The nanobody covered a surface of a DUF4065 domain-containing protein where an exposed loop, rich in hydrophobic and aromatic side chains, lay among helical segments carrying both nonpolar and charged residues. All three of its complementarity-determining regions (CDRs) and part of its framework met this surface.

Target sequence: MLSSTLNPVRRAEILSSFVKFLSEAGFRFDLEDFDSRLKLQKYVFLARKFGLDLGYKFSMYIRGPYSPDLAQDYYNLPERGADILDSFDRKGFLELVRGKDGAWLEVAATILMIYEDTSDLSWAIERTSELKPWISKERIEEIVRDLDNAGLI

Starting nanobody: QVQLVETGGGLVQPGGSLRLSCTASGYTSDAVMLNWVRQAPGKGLEWLSGIDVGFGITYYVDSVKGRFTISRDNAKNTLYLQMNSLQPDDTAVYFCARIDRLRTERGLRLYWGQGTQVTVSS

The two are predicted to dock like this:
């Protein structure tokens, strides 16, 4: 089933509710903070794996998966939210992301996007290491284990 | 074959300005992200700024926002970083980097330049 059936108004309203939900992961969105915007991109990307796919299209950037359409929506978040989809596994999502920092989010999302595109975990790890020379291989391997324990790879 | 060459580095006094250039040779594409990254002595790499060529969207880390400006000249296939209000902590080797946003499983490509030294010293 194609997730692109959401109209843009409803998509943004669900996003607004998702942003409020992220406080349970310890995240408060700050539009003026680059790191905050970066994290929201990664949270939305990861939520797809837990049943919340709003239909944003992601491309690989040096700081991991990014969607310009998502950015457009969070610059104009509606005050009114909408119910987050019943398919969203809130508990599973929180268990994965609670307590994780921006580096974790960036690396996890990068690994997953390459893995989704290639079905090759070893390649995803190698390419992620090349794309992010500021992140140690040991750190990347720790994150891979987190994703594996969550059943995402 | 894509090659990236940075120029424009040098010695500058605190408060000064420099403009870095990154000239690409090889094929051009709208499906790329272009970036500036730096490495200060004894430190790891720090991503600073990027531009999505296809959408024209620019990004900055907070520490350089307002001081540094990324821009691109499509006709010259050249990426720029205008750096103003330079401080000693901006001393680093500056690299440009290109990611081709190809959707094939083996088509993701990362290219790095060799870097240009920027030294901010009184």

Every structure and every effect on binding described here was predicted by computation, and none was measured. Residues are numbered sequentially along each chain, without an antibody numbering scheme. Each round edited the current lead, meaning the best nanobody up to that point, and was compared with it.

## Round 1: position 108

Changing leucine 108 to aspartate in CDR3 was disfavored by the calculation. Leu108 had rested against the target's Met60 and made a backbone hydrogen bond to its Arg127. The variant could not be placed reliably, but a carboxylate would plausibly be costly to bury beside methionine. Leucine stayed.

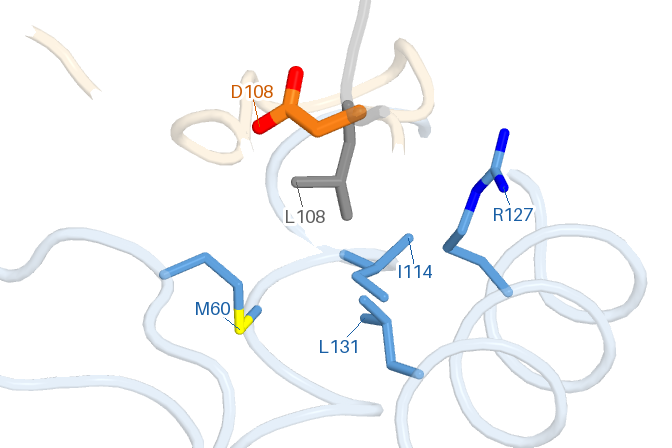
Leucine 108 (gray) to aspartate (orange), overlaid on the earlier pose, with target Met60, Ile114, Arg127 and Leu131 in blue. The close-ups each come from a single predicted structure, whose polar contacts are dashed; the discussion ignores those that don't recur across predictions.

## Round 2: positions 33 and 101

Methionine 33 to leucine in CDR1, together with arginine 101 to tyrosine in CDR3, gave a poorer predicted binder. Both original residues had touched target Tyr61, and Arg101 also met target Met60. The new arrangement was uncertain and neither edit could be blamed alone; both were dropped.

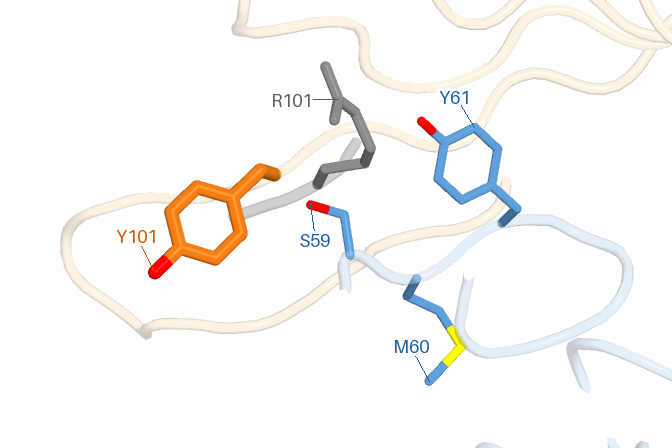
Arginine 101 to tyrosine, overlaid on the earlier pose, with target Ser59, Met60 and Tyr61.

## Round 3: position 33

Methionine 33 to arginine was predicted to destabilize the complex and was not kept. Methionine had offered a flexible, nonpolar surface to the ring of target Tyr61. A larger, charged group may have fitted less easily, though no dependable pose was available to show it.

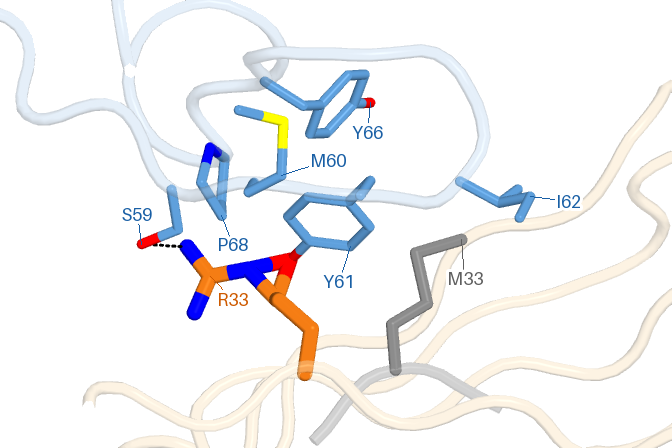
Methionine 33 to arginine, with target residues including Met60, Tyr61 and Ile62.

## Round 4: position 110

The calculation disfavored leucine 110 to isoleucine in CDR3, so leucine remained. It had packed against target Leu131, whereas the contacts of isoleucine were unresolved. Since the two side chains differ only in where they branch, shape seemed to matter here in addition to hydrophobicity.

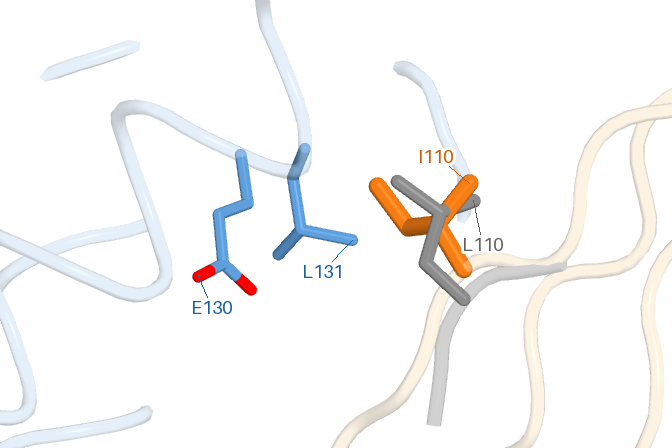
Leucine 110 to isoleucine, overlaid on the earlier pose, with target Glu130 and Leu131.

## Round 5: position 57

Isoleucine 57 to proline in CDR2 made a poorer predicted binder and was set aside. Ile57 had only grazed target Pro68, and the variant had no well-defined placement, so contacts explained little. Proline restricts the backbone and lacks an amide hydrogen, which may have disturbed CDR2 itself.

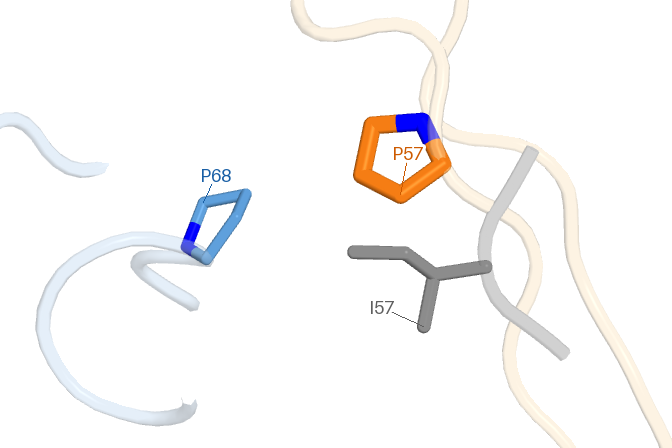
Isoleucine 57 to proline, with target Pro68.

## Round 6: position 110

Leucine 110 to histidine was disfavored by the calculation, leaving the starting design as the current lead. Where the histidine would sit remained unclear. Its flat, polar ring was probably a poor substitute for leucine against target Leu131, consistent with the shape preference suggested by isoleucine.

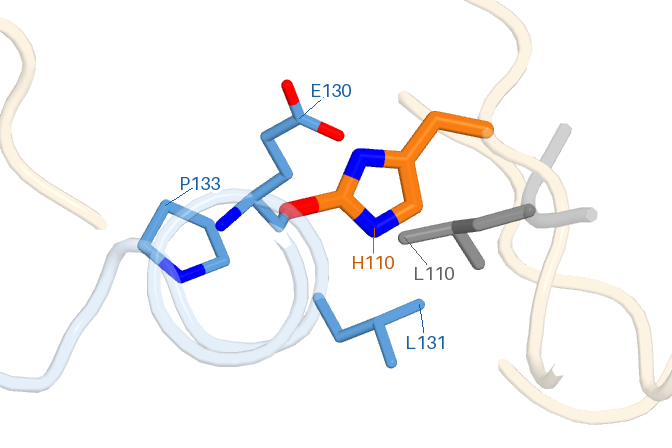
Leucine 110 to histidine, with target Glu130, Leu131 and Pro133.

## Round 7: position 99

Isoleucine 99 to glycine in CDR3 gave a far better predicted binder, which became the current lead. Ile99 had packed against target Tyr61 and Ile62; glycine made no lasting contact, and the nanobody shifted. Its Arg101 gained a hydrogen bond to the backbone of target Met60 while leaving Tyr61. Its Arg106 formed a backbone-to-backbone hydrogen bond with Met60 and exchanged packing on target Trp123 for Met113.

A side chain can touch the target and still fit badly. Isoleucine, which branches right next to the backbone, may have hindered the way CDR3 settled onto the target loop.

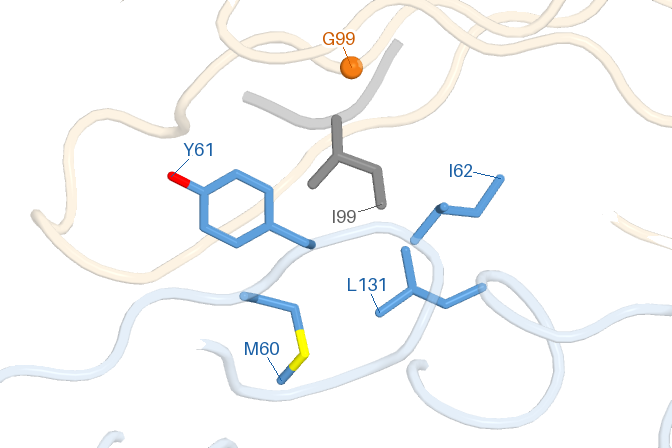
Isoleucine 99 to glycine, with target Met60, Tyr61, Ile62 and Leu131.

## Round 8: position 108

Leucine 108 to tyrosine was predicted to destabilize the complex greatly and was discarded. Tyrosine kept leucine's contacts with target Met60, Tyr61 and Arg127, and added a hydrogen bond to the Met60 backbone. However, the nanobody's Arg101 and Arg106 both lost their bonds to that backbone, Arg106 left target Met113, and nanobody Arg109 approached the like-charged target Arg127. The larger ring apparently gained its bond at its neighbors' expense.

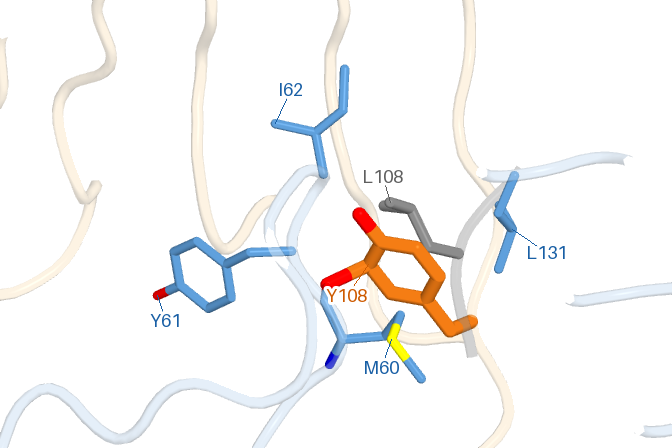
Leucine 108 to tyrosine, with target Met60, Tyr61, Ile62 and Leu131.

## Round 9: positions 55 and 59

Phenylalanine 55 to leucine and tyrosine 59 to phenylalanine, both in CDR2, were together favored by the calculation and entered the current lead. Leu55 lay against target Pro68, as phenylalanine had. Phe59 retained the packing on target Tyr66 but, lacking a hydroxyl, lost the hydrogen bond to it. Nonpolar contact thus seemed sufficient here, although the contacts did not explain the gain, and neither edit was tested alone.

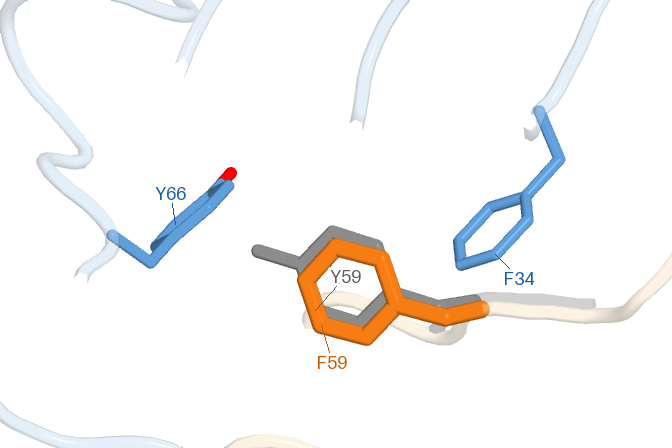
Tyrosine 59 to phenylalanine, with target Phe34 and Tyr66.

## Round 10: positions 52 and 106

Aspartate 52 to glutamate in CDR2, with arginine 106 to glycine in CDR3, produced a poorer predicted binder, and neither was retained. Glu52 preserved the hydrogen bond and packing with target Tyr61. Gly106 merely brushed the target, where arginine had bonded to the Met60 backbone, touched Met113 and formed salt bridges with Glu116 and Asp117. Those losses offered a likely explanation, but the longer acid could also have contributed.

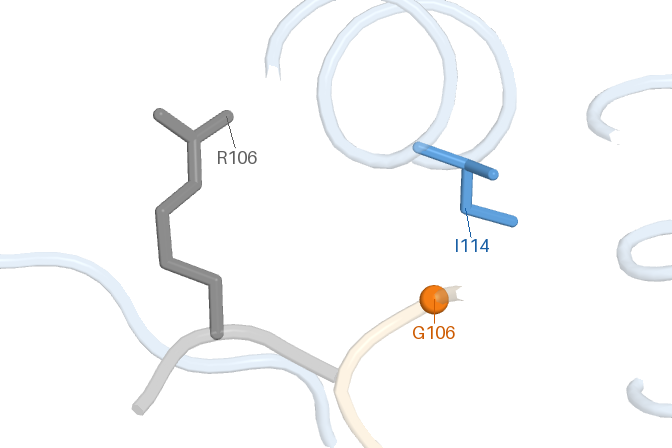
Arginine 106 to glycine, with the earlier nanobody overlaid on the new pose beside target Ile114.

## Round 11: positions 101 and 107

Arginine 101 to leucine and glycine 107 to leucine, both in CDR3, were strongly disfavored by the calculation. Leu101 touched target Ser59 but could not replace arginine's hydrogen bond to the Met60 backbone. Leu107, like glycine, only skimmed the target. Elsewhere, nanobody Asp62 lost its bond to the target's Phe34 backbone, and nanobody Arg106 its salt bridge to Glu116. Lost polar contacts or reduced loop flexibility could have been responsible. The pair was dropped.

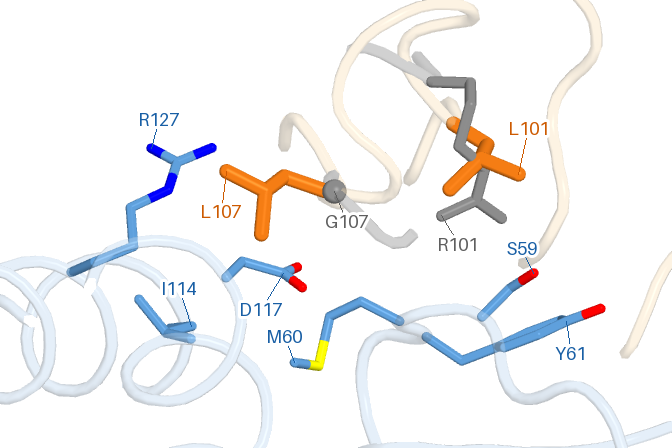
Arginine 101 to leucine and glycine 107 to leucine, with target residues including Ser59, Met60, Ile114 and Arg127.

## Round 12: positions 106 and 110

Arginine 106 to serine plus leucine 110 to serine yielded a much poorer predicted binder, and the current lead stood. The variant's position was too uncertain to read contacts from. Small, neutral serines would be expected to forfeit both arginine's salt bridges to target Glu116 and Asp117 and leucine's packing against target Ile62 and Leu131, but the two costs could not be separated.

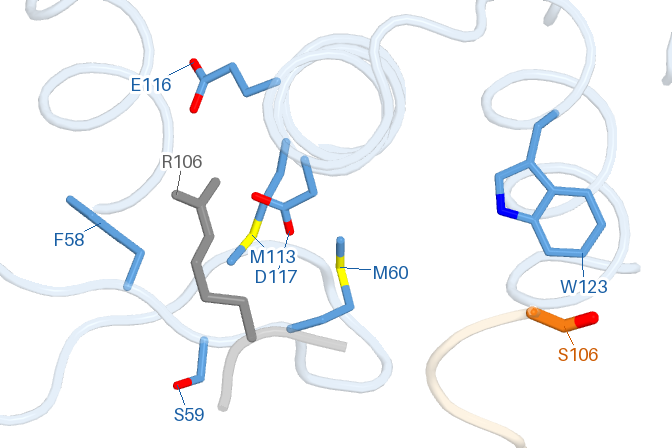
Arginine 106 to serine, overlaid on the earlier pose, with target residues including Met60, Met113, Glu116 and Asp117.

## Round 13: position 105

Glutamate 105 to leucine in CDR3 was predicted to destabilize the complex, so glutamate stayed. It had no consistent partner, whereas leucine met target Met60, Met113, Ile114 and Asp117 and bonded through its backbone to Asp117. Nanobody Arg106 gained target Thr118 but lost its backbone bond with Met60. In the framework, Val61 lost its packing and Asp62 its hydrogen bond with target Phe34. The local gains seemed to be outweighed by disruption elsewhere.

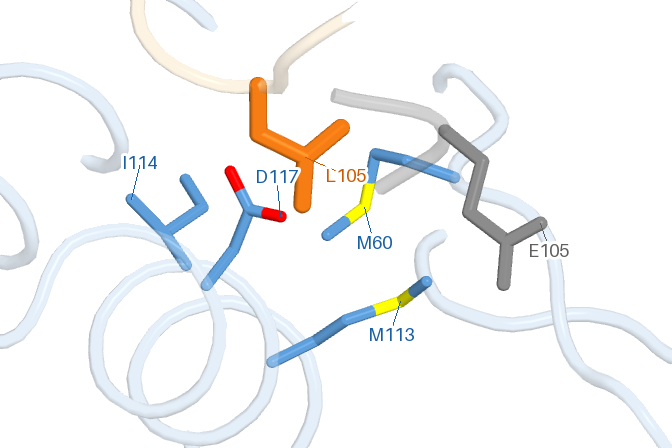
Glutamate 105 to leucine, with the earlier nanobody overlaid on the new pose beside target Met60, Met113, Ile114 and Asp117.

## Round 14: positions 52 and 106

Aspartate 52 to tryptophan with arginine 106 to tryptophan was heavily disfavored by the calculation and went no further. Asp52 had hydrogen-bonded to target Tyr61, and Arg106 had paired with target Glu116 and Asp117. No trustworthy pose emerged; added bulk or lost charge at either site might have accounted for the result.

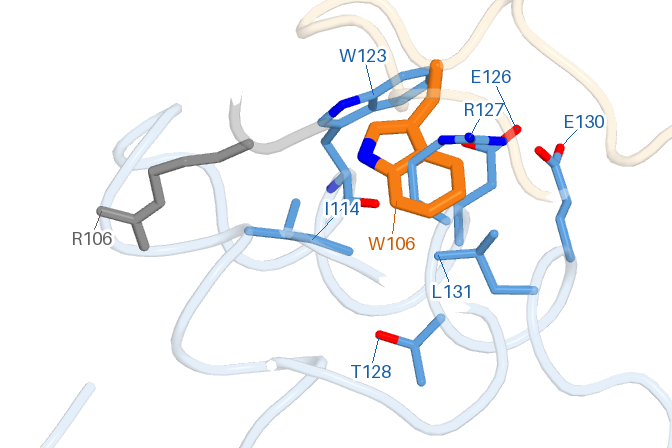
Arginine 106 to tryptophan, overlaid on the earlier pose, with target residues including Ile114, Trp123, Arg127 and Leu131.

## Round 15: position 99

Glycine 99 to leucine was predicted to stabilize the complex greatly, and this variant became the current lead. Leucine packed against target Met60 and Tyr61, where glycine had offered no steady contact. Nanobody Arg106 gave up its Met60 backbone bond, Met113 packing and Glu116 salt bridge, suggesting these were dispensable in this setting. Leucine branches one carbon farther out than isoleucine, and may have filled the space without crowding near the backbone.

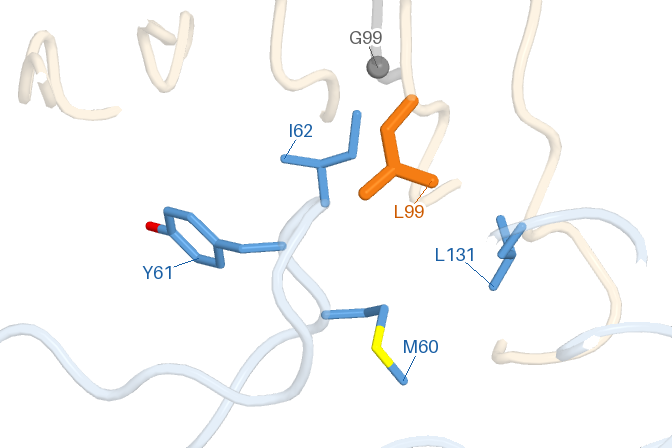
Glycine 99 to leucine, with target Met60, Tyr61, Ile62 and Leu131.

## Round 16: position 99

Leucine 99 to glutamine gave a poorer predicted binder, so leucine was kept. Glutamine still touched target Tyr61 and added a hydrogen bond to the Ile62 backbone, while nanobody Arg101 gained contact with Tyr61. Packing between position 99 and target Met60 was lost, however. The new bond probably did not repay that loss and the cost of stripping water from an amide.

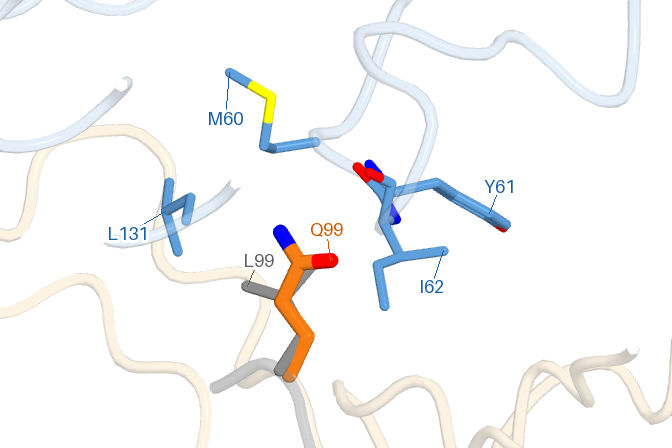
Leucine 99 to glutamine, with target Met60, Tyr61, Ile62 and Leu131.

## The resulting design and the target's preferences

The best design was that of round 15, a far better predicted binder than the start, with a confidently modelled interface. Relative to the start, it carried phenylalanine 55 to leucine, tyrosine 59 to phenylalanine and isoleucine 99 to leucine.

Final nanobody: QVQLVETGGGLVQPGGSLRLSCTASGYTSDAVMLNWVRQAPGKGLEWLSGIDVGLGITFYVDSVKGRFTISRDNAKNTLYLQMNSLQPDDTAVYFCARLDRLRTERGLRLYWGQGTQVTVSS

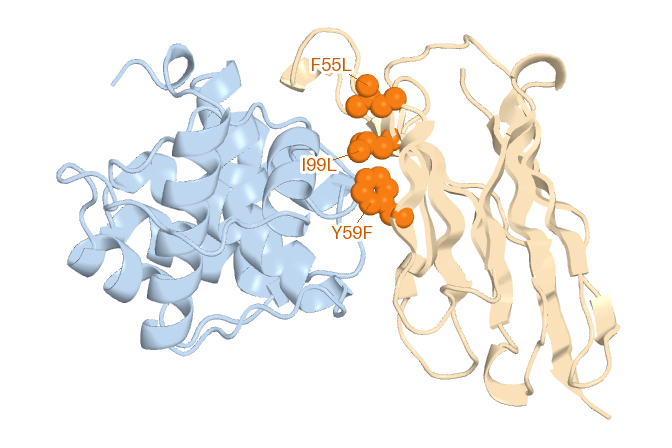
The whole final complex, with the target pale blue, the nanobody pale orange and its changed side chains Leu55, Phe59 and Leu99 as orange spheres.

The predictions favored well-shaped nonpolar side chains against the target's Met60, Tyr61, Ile62 and Leu131. Leucine was the preferred residue among those tried at nanobody positions 99, 108 and 110, as was methionine at 33. In CDR2, Leu55 and Phe59 were favored as a pair, covering target Pro68 and Tyr66, and isoleucine was preferred to proline at 57.

Around this center, the favored design kept Asp52 hydrogen-bonded to target Tyr61, Arg101 against target Met60, and Arg106 paired with target Asp120 beside Trp123. These three were only ever changed alongside other edits, so their individual requirements remained uncertain. The framework also contributed, with Trp47 on target Phe34, Ile62 and Arg63 and Trp112 on target Pro133 and Trp134, although it was never varied.

The predictions argued against isoleucine at 99 or 110, polar or charged replacements in the nonpolar center, and tyrosine at 108 or leucine at 105, whose new contacts came with losses elsewhere. They favored a good fit across the whole interface over any single added hydrogen bond.